Minibinder mutations against a Borreliaceae tetratricopeptide repeat protein

A leucine on a helix of the target, a tetratricopeptide repeat family protein from Borreliaceae, lay at the centre of the site, touched by both helices of a 73-residue minibinder. The binder's acidic tail reached toward lysines elsewhere on the target. All structures were modelled, and every statement about binding was a prediction drawn from those models, not a measurement.

Target sequence: MPLTLSKILLTLLLTTPLAQTNNTDKNNFEKLYKLYMLYDLNNNLPKELETINAIKSLNLEYYYLLMAKYLLKIKKYEEANNFLQKLQPPKDQNTKNAILLLKLKLNEDNISEEEINDLLQKDKEIDIKIIYLLYKITKIKNDKISLKLKKYNIKNYPKSIYSYKIKRNE

Starting binder: DDDDDDDAKKLAKKLLKKAKKKFKKLIKKADDGDGDSKKISKGIDILADQIIKIRDSFSKYGNDPDDLDIDDD

Here is the predicted structure of the unmutated complex.
Amino acid sequence: MPLTLSKILLTLLLTTPLAQTNNTDKNNFEKLYKLYMLYDLNNNLPKELETINAIKSLNLEYYYLLMAKYLLKIKKYEEANNFLQKLQPPKDQNTKNAILLLKLKLNEDNISEEEINDLLQKDKEIDIKIIYLLYKITKIKNDKISLKLKKYNIKNYPKSIYSYKIKRNE
Amino acid sequence: DDDDDDDAKKLAKKLLKKAKKKFKKLIKKADDGDGDSKKISKGIDILADQIIKIRDSFSKYGNDPDDLDIDDD
């Protein structure tokens, strides 16, 4: 029911201290991002989208990132890639990992062995999920790279669900 | 060590399912016009903060909390 989201958004904005202080846009963004997290947890796609659209005026870079993620989720790959291309180079590793994950999911068939080796050599803070997905992609095609990625996961993140999946050949 | 991963996954799933249910109740309360706007907003903050803590705890092992499968179980 789209009526529900309007009430929640209004409630969040009405309880924001308009005259209180300093970073009102930051506070509003944080409240909207929290609401986004809750709708995402509940798989409520229409209200998730409405919340993402409300973020646009407060944080344009996060709007692009969340729209790309949303569009990928509903399998609109070309549109997701268009939003991904609008992102500026990230300043923090968490955003960098999120962008890498989206790129990998959108372009699975086009990742070369050389790109994988460059990633492993140049970025030591790559999210283990990205390494797992690269393992899955290379598993049939290149035993040497696939084995390297398997060993990397198991050595560096032995307690991760991705290392568990690799041990079970999933 | 592998047993610890299974326990953390089970606990994260259980806590997130509980948060999911609490959020549904809070949304229904808001839709019905029941309750104070301040109380609804505080409830959203509390639930989101709980979810952040659960996801951070799960992330300590290099896991992506977005991959927790809550819906089918």

Each step mutated the parent sequence, meaning the best binder up to that point. Mutated residues belonged to the binder, and the residues they touched belonged to the target.

Step 1. Phe23Ile and Ala48Lys changed both helices. Phe23 had rested against Leu35, Leu38, Tyr39 and Asn42, and Ala48 against Lys34. The complex was predicted to be far looser than with the parent sequence. No reliable binding arrangement emerged. Isoleucine may have underfilled the ring's place, or the new lysine may have repelled target Lys34.

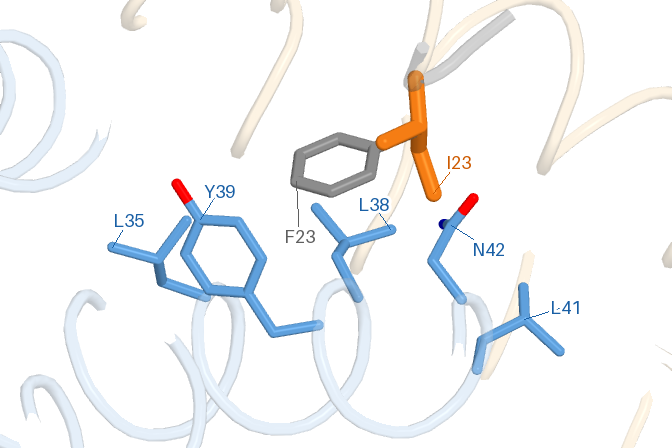
Phe23Ile overlaid on the parent's pose near Leu35, Leu38 and Tyr39, with the old side chain gray, the new one orange and target residues blue. Only one of the repeated predictions is pictured each time, with dashes for its possible hydrogen bonds; some don't hold up in repeat predictions, and the text doesn't count them.

Step 2. Ser41Gln and Ser59Lys altered the second helix, where Ser41 had hydrogen-bonded to Thr15 and Ser59 had no lasting partner. The model estimated that the pair boosted binding, and the variant became the parent sequence. Gln41 lay against Leu12, while Lys59 made no consistent contact. Glutamine's longer reach may have helped, but neither mutation was tested alone.

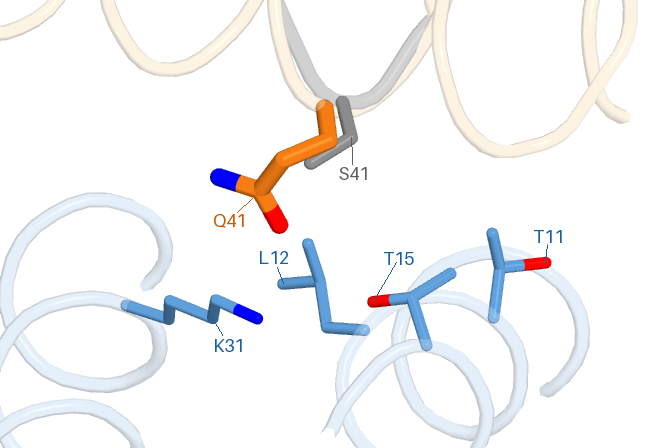
Ser41Gln with target Thr11, Leu12, Thr15 and Lys31.

Step 3. Lys20Arg, Lys24Arg and Asp64Ser came together. Lys20 had touched Leu41 and Asn42, and Lys24 had touched Asn42; Asp64 had paired with Lys129 and bonded through its backbone to Tyr162. These mutations made a much better predicted binder, which became the parent sequence. The binder shifted: Arg20 kept its partners, Arg24 hydrogen-bonded to Asn42, and Ser64 to Asp127. Binder Asp66 gained a salt bridge to Lys105. Serine plausibly suited the acidic Asp127 better than aspartate did, though the credit could not be divided.

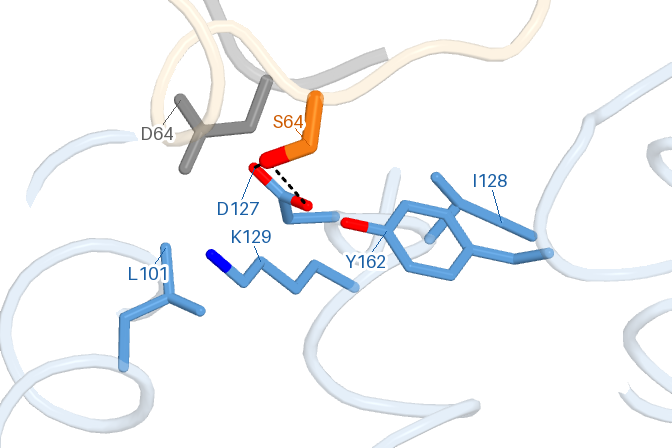
Asp64Ser with target Asp127, Lys129 and Tyr162.

Step 4. Ile40Asn and Asp66Ser replaced an isoleucine that grazed Leu5 and an aspartate that lay on Leu101 and bridged Lys105 and Lys129. In the model, they strongly disfavored binding. Asn40 found no regular partner, and Ser66 only brushed the aspartate's former neighbours. Losing the charge between the lysines was a likely cost.

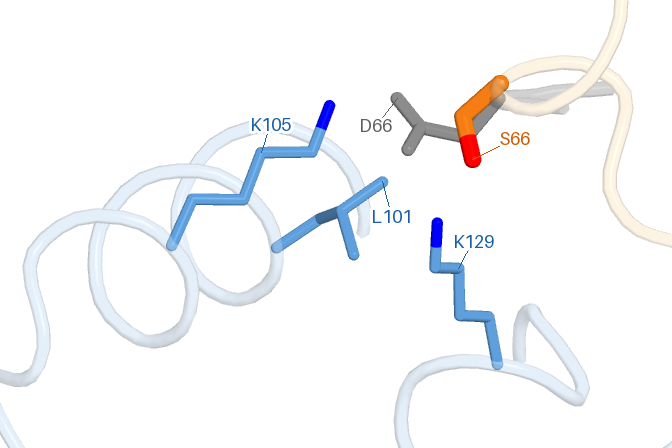
Asp66Ser with target Leu101, Lys105 and Lys129.

Step 5. Asp4Ser, Leu47Met and Asp67Ala were combined. Asp4 had no stable contact, Leu47 had touched Leu38, and Asp67 had bonded to Lys129 and Tyr162. The predicted complex was much looser. Ser4 stayed free and Met47 still met Leu38, but Ala67 hardly reached the target, and the binder moved. Removing the carboxylate may have unsettled the tail, where Ser64 also lost Asp127.

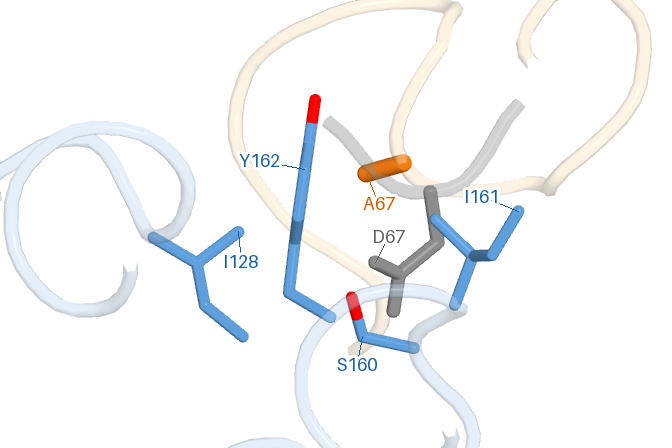
Asp67Ala near target Ile161 and Tyr162, with the old binder overlaid on the new pose.

Step 6. Ile40Gln, Leu47Ala and Ile70Arg removed hydrophobic side chains. Ile40 had skimmed Leu5, Leu47 had met Leu38, and Ile70 had lain on Leu41 with a backbone bond to Asn43. The model estimated that binding fell sharply. It could not place the binder with confidence, perhaps because too little nonpolar surface remained to cover the target's leucines.

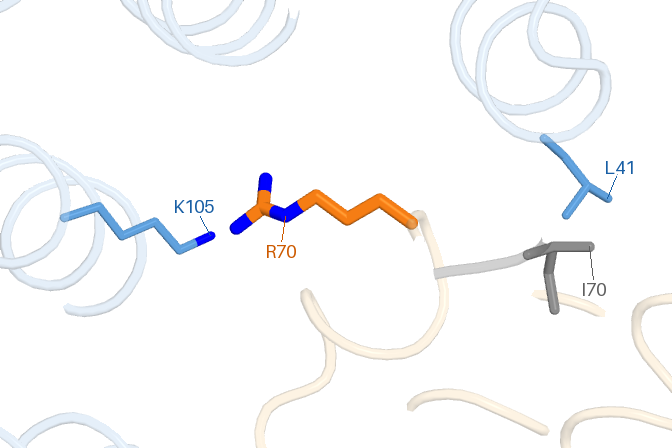
Ile70Arg overlaid on the parent's pose near target Leu41 and Lys105.

Step 7. Leu16Phe and Leu47Phe enlarged residues that had touched Leu41 and Leu38, respectively. The result was predicted to be a far poorer binder than the parent sequence. No dependable pose was found; the rings may have been too bulky for this part of the interface.

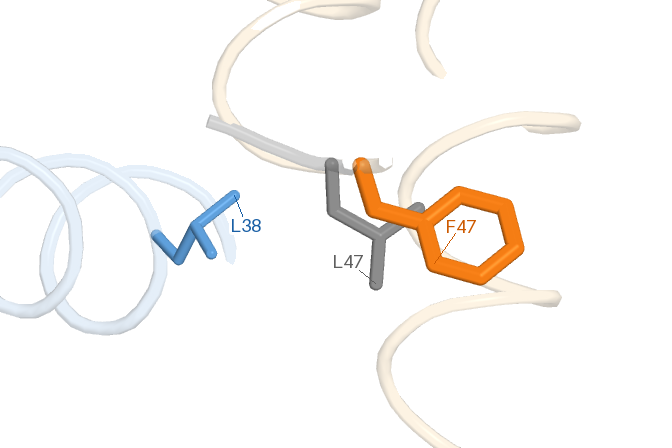
Leu47Phe with target Leu38.

Step 8. Asp4Glu, Asp31Ser and Ile44Met followed. Asp4 had been free, Asp31 had brushed the target's N-terminus, and Ile44 had contacted Leu5, Lys34 and Leu38. The mutations were computed to disfavor binding. Glu4 grazed Lys159, Ser31 had no partner, and Met44 kept only Leu38, which binder Leu47 and Ile51 no longer touched. Methionine may have disturbed the packing along the helix.

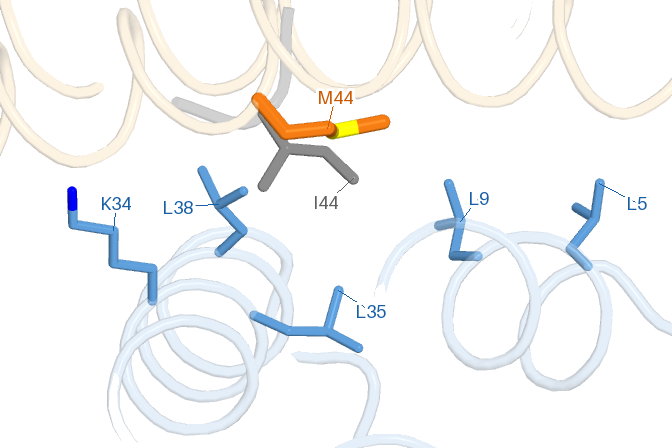
Ile44Met with target Leu5, Lys34 and Leu38.

Step 9. Arg20Lys restored the original lysine beside Leu41 and Asn42, and Ile52Glu changed a residue resting on Met37. The complex was expected to be looser than with the parent sequence. Both positions kept their partners, but binder Ile70 and Asp72 lost their bonds to Asn43. Glutamate was probably a poor match for methionine, although the reversion could also have mattered.

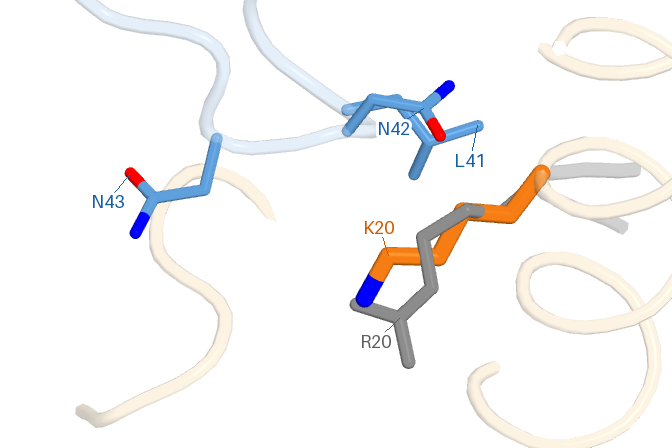
Arg20Lys with target Leu41, Asn42 and Asn43.

Step 10. Asp45Ser and Asp71Pro replaced aspartates, the first salt-bridged to Lys34 and the second barely reaching Asn43. The model estimated essentially no change in binding, and the parent sequence was kept. Pro71 remained peripheral. Ser45 hydrogen-bonded to Lys34, and binder Asp49 took up the salt bridge, which may have compensated.

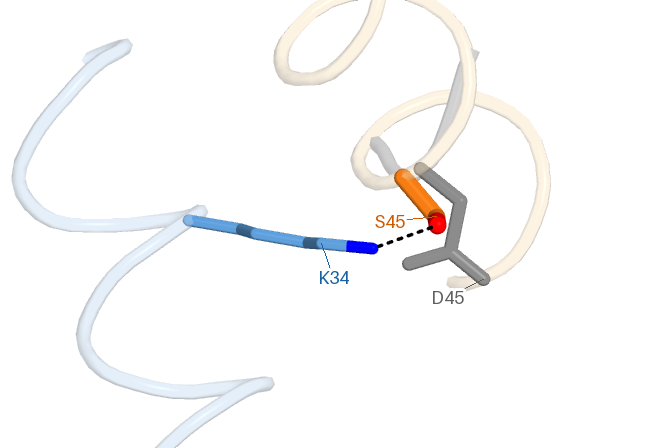
Asp45Ser with target Lys34.

Step 11. Asp45Leu changed the same partner of Lys34, and Gly62Lys a tail residue whose backbone had bonded to Ser160. They made a much poorer predicted binder. Leu45 lay against Leu12, Lys31 and Lys34, and Asp49 again supplied a salt bridge. Lys62 touched Tyr157 instead of Ser160, and other tail contacts fell away. The loop may have needed glycine's flexibility, or leucine may have suited the lysines poorly.

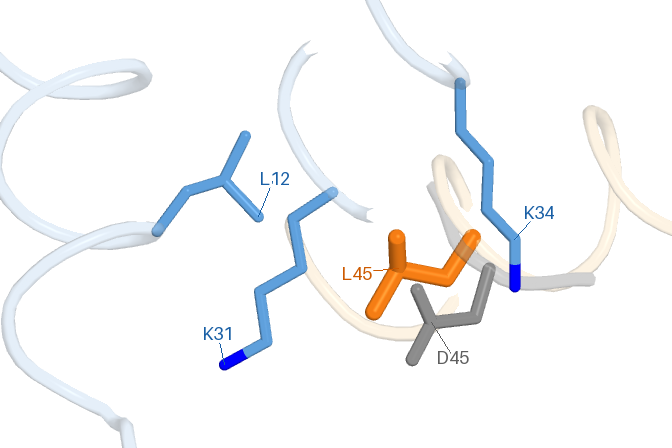
Asp45Leu with target Leu12, Lys31 and Lys34.

Step 12. Ile51Met and Asn63Trp replaced an isoleucine set among Met37, Leu38 and Leu41 and an asparagine that grazed Ile128. In the model, the pair heavily disfavored binding. The binder's position was uncertain, and either reshaped helix packing or a bulky ring in the tail could have been responsible.

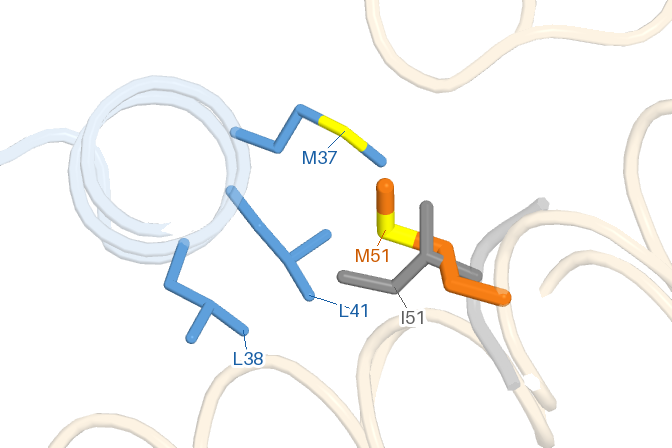
Ile51Met overlaid on the parent's pose near target Met37, Leu38 and Leu41.

Step 13. Ile52Met, Asp67Leu and Ile70Leu were applied. Ile52 had touched Met37, Asp67 had bonded to Lys129 and Tyr162, and Ile70 had met Leu41 and Asn43. The modelled complex was far looser. Met52 stayed on Met37, but the pose changed: Leu67 moved to target Tyr62, Leu65 and Ala98, and Leu70 merely skimmed Lys129. As in step 5, the tail may have lost an acidic anchor.

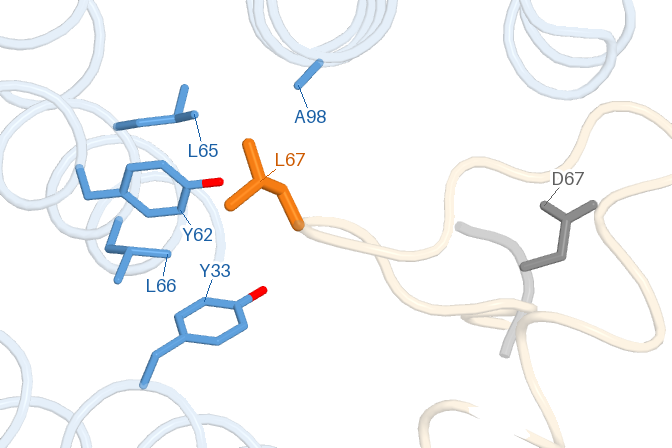
Asp67Leu near target Tyr62, Leu65 and Ala98, with the old binder overlaid on the new pose.

Step 14. Leu16Phe, Phe23Ala and Gln41Gly came next. Leu16 had touched Leu41, Phe23 had spanned Leu5, Leu35, Leu38, Tyr39 and Asn42, and Gln41 had come to rest on Lys31. The model estimated greatly diminished binding. The binder shifted, Phe16 and Gly41 made only glancing contact, and Ala23 retained just Leu38. Together with step 1, this suggested that position 23 needed a large side chain.

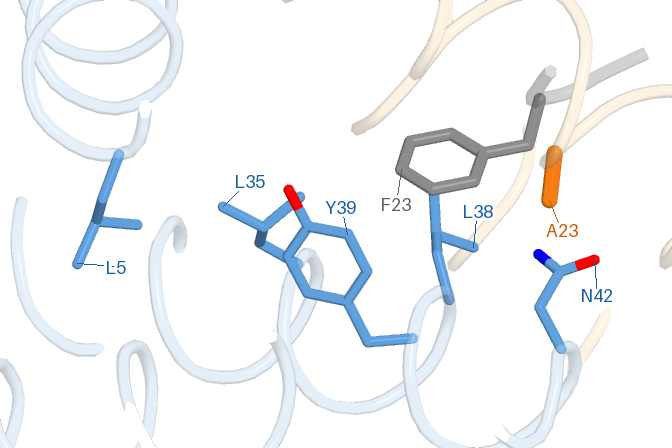
Phe23Ala with target Leu5, Leu35, Leu38, Tyr39 and Asn42.

Step 15. Leu47Ala and Ile51Met altered neighbours that had both touched Leu38, with Ile51 also reaching Met37 and Leu41. They made a far poorer binder in the prediction, and no credible pose resulted. With the tail unchanged, this pointed to the helical packing around Leu38 as important in itself.

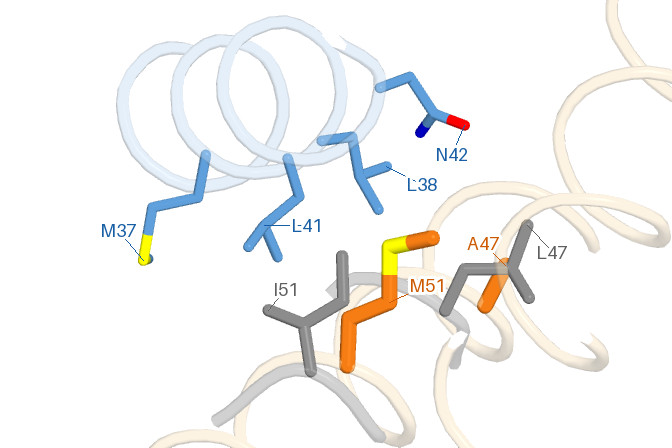
Ile51Met and Leu47Ala with target Met37, Leu38 and Leu41.

Step 16. Arg20Tyr replaced the arginine on Leu41 and Asn42, and Asp67Ser the aspartate bonded to Lys129 and Tyr162. These were predicted to disfavor binding strongly. The model settled on no trustworthy arrangement. Loss of the charge at position 67 again offered an explanation, though tyrosine may also have fitted badly.

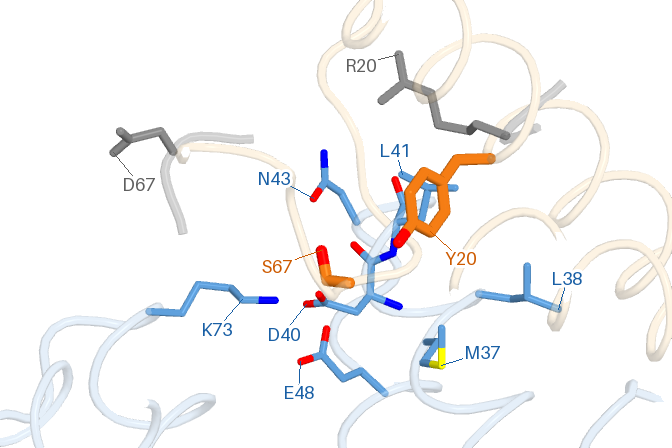
Arg20Tyr and Asp67Ser overlaid on the parent's pose near target Met37, Leu41, Asn43 and Lys73.

Step 17. Arg24Met and Ser64Ile changed residues that had hydrogen-bonded to Asn42 and Asp127, respectively. The complex was expected to be much looser, and it could not be modelled with confidence. Neither nonpolar side chain could have supplied the original hydrogen bond, a plausible reason.

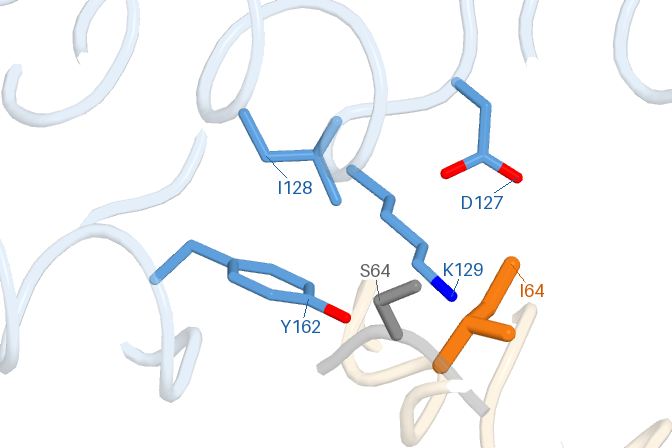
Ser64Ile with target Asp127, Ile128, Lys129 and Tyr162.

Step 18. Ile27Val and Ile40Leu changed isoleucines that both grazed Leu5, with Ile27 also brushing Tyr39 and Asn42. The model estimated about the same binding, so the parent sequence stayed. Both new side chains settled against Leu5, suggesting that this edge tolerated modest aliphatic changes.

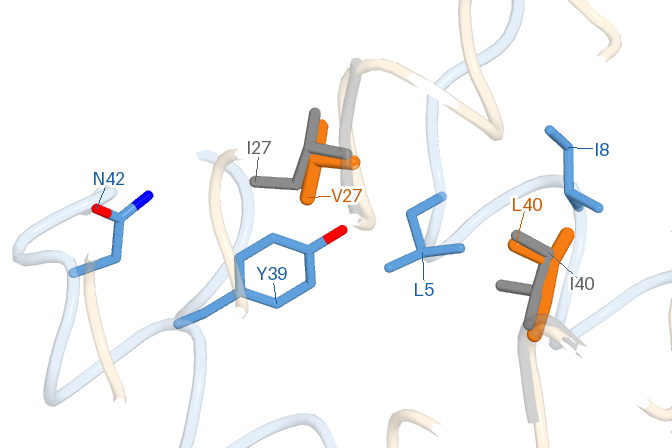
Ile27Val and Ile40Leu with target Leu5, Ile8, Tyr39 and Asn42.

The best design was that of step 3, carrying Lys20Arg, Lys24Arg, Ser41Gln, Ser59Lys and Asp64Ser. It was predicted to bind far better than the starting binder, with a confidently modelled interface in which Lys59 also hydrogen-bonded to target Asn94.

Final binder: DDDDDDDAKKLAKKLLKKARKKFRKLIKKADDGDGDSKKIQKGIDILADQIIKIRDSFKKYGNSPDDLDIDDD

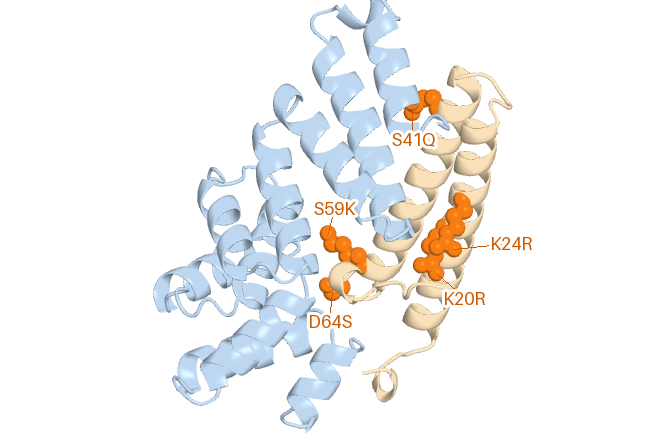
The final complex, with the target pale blue, the binder pale orange and side chains that differ from the start as orange spheres.

Because mutations always came in groups, preferences at single positions were inferences. The predictions favored close hydrophobic cover of target Met37, Leu38 and Leu41: an aromatic ring at binder position 23 and branched aliphatic side chains at 16, 44, 47, 51 and 52. They favored arginines at 20 and 24 beside target Asn42, and a polar partner at 45 for Lys34. In the tail, they favored glycine at 62, serine at 64 facing Asp127, aspartates at 66 and 67 for Lys105 and Lys129, and isoleucine at 70 on Leu41. Binder positions 27, 40 and 71 tolerated the changes of steps 10 and 18. The changes to avoid, on these predictions, were shrinking Phe23, resizing the side chains around target Leu38, and removing the charge of Asp66 or Asp67.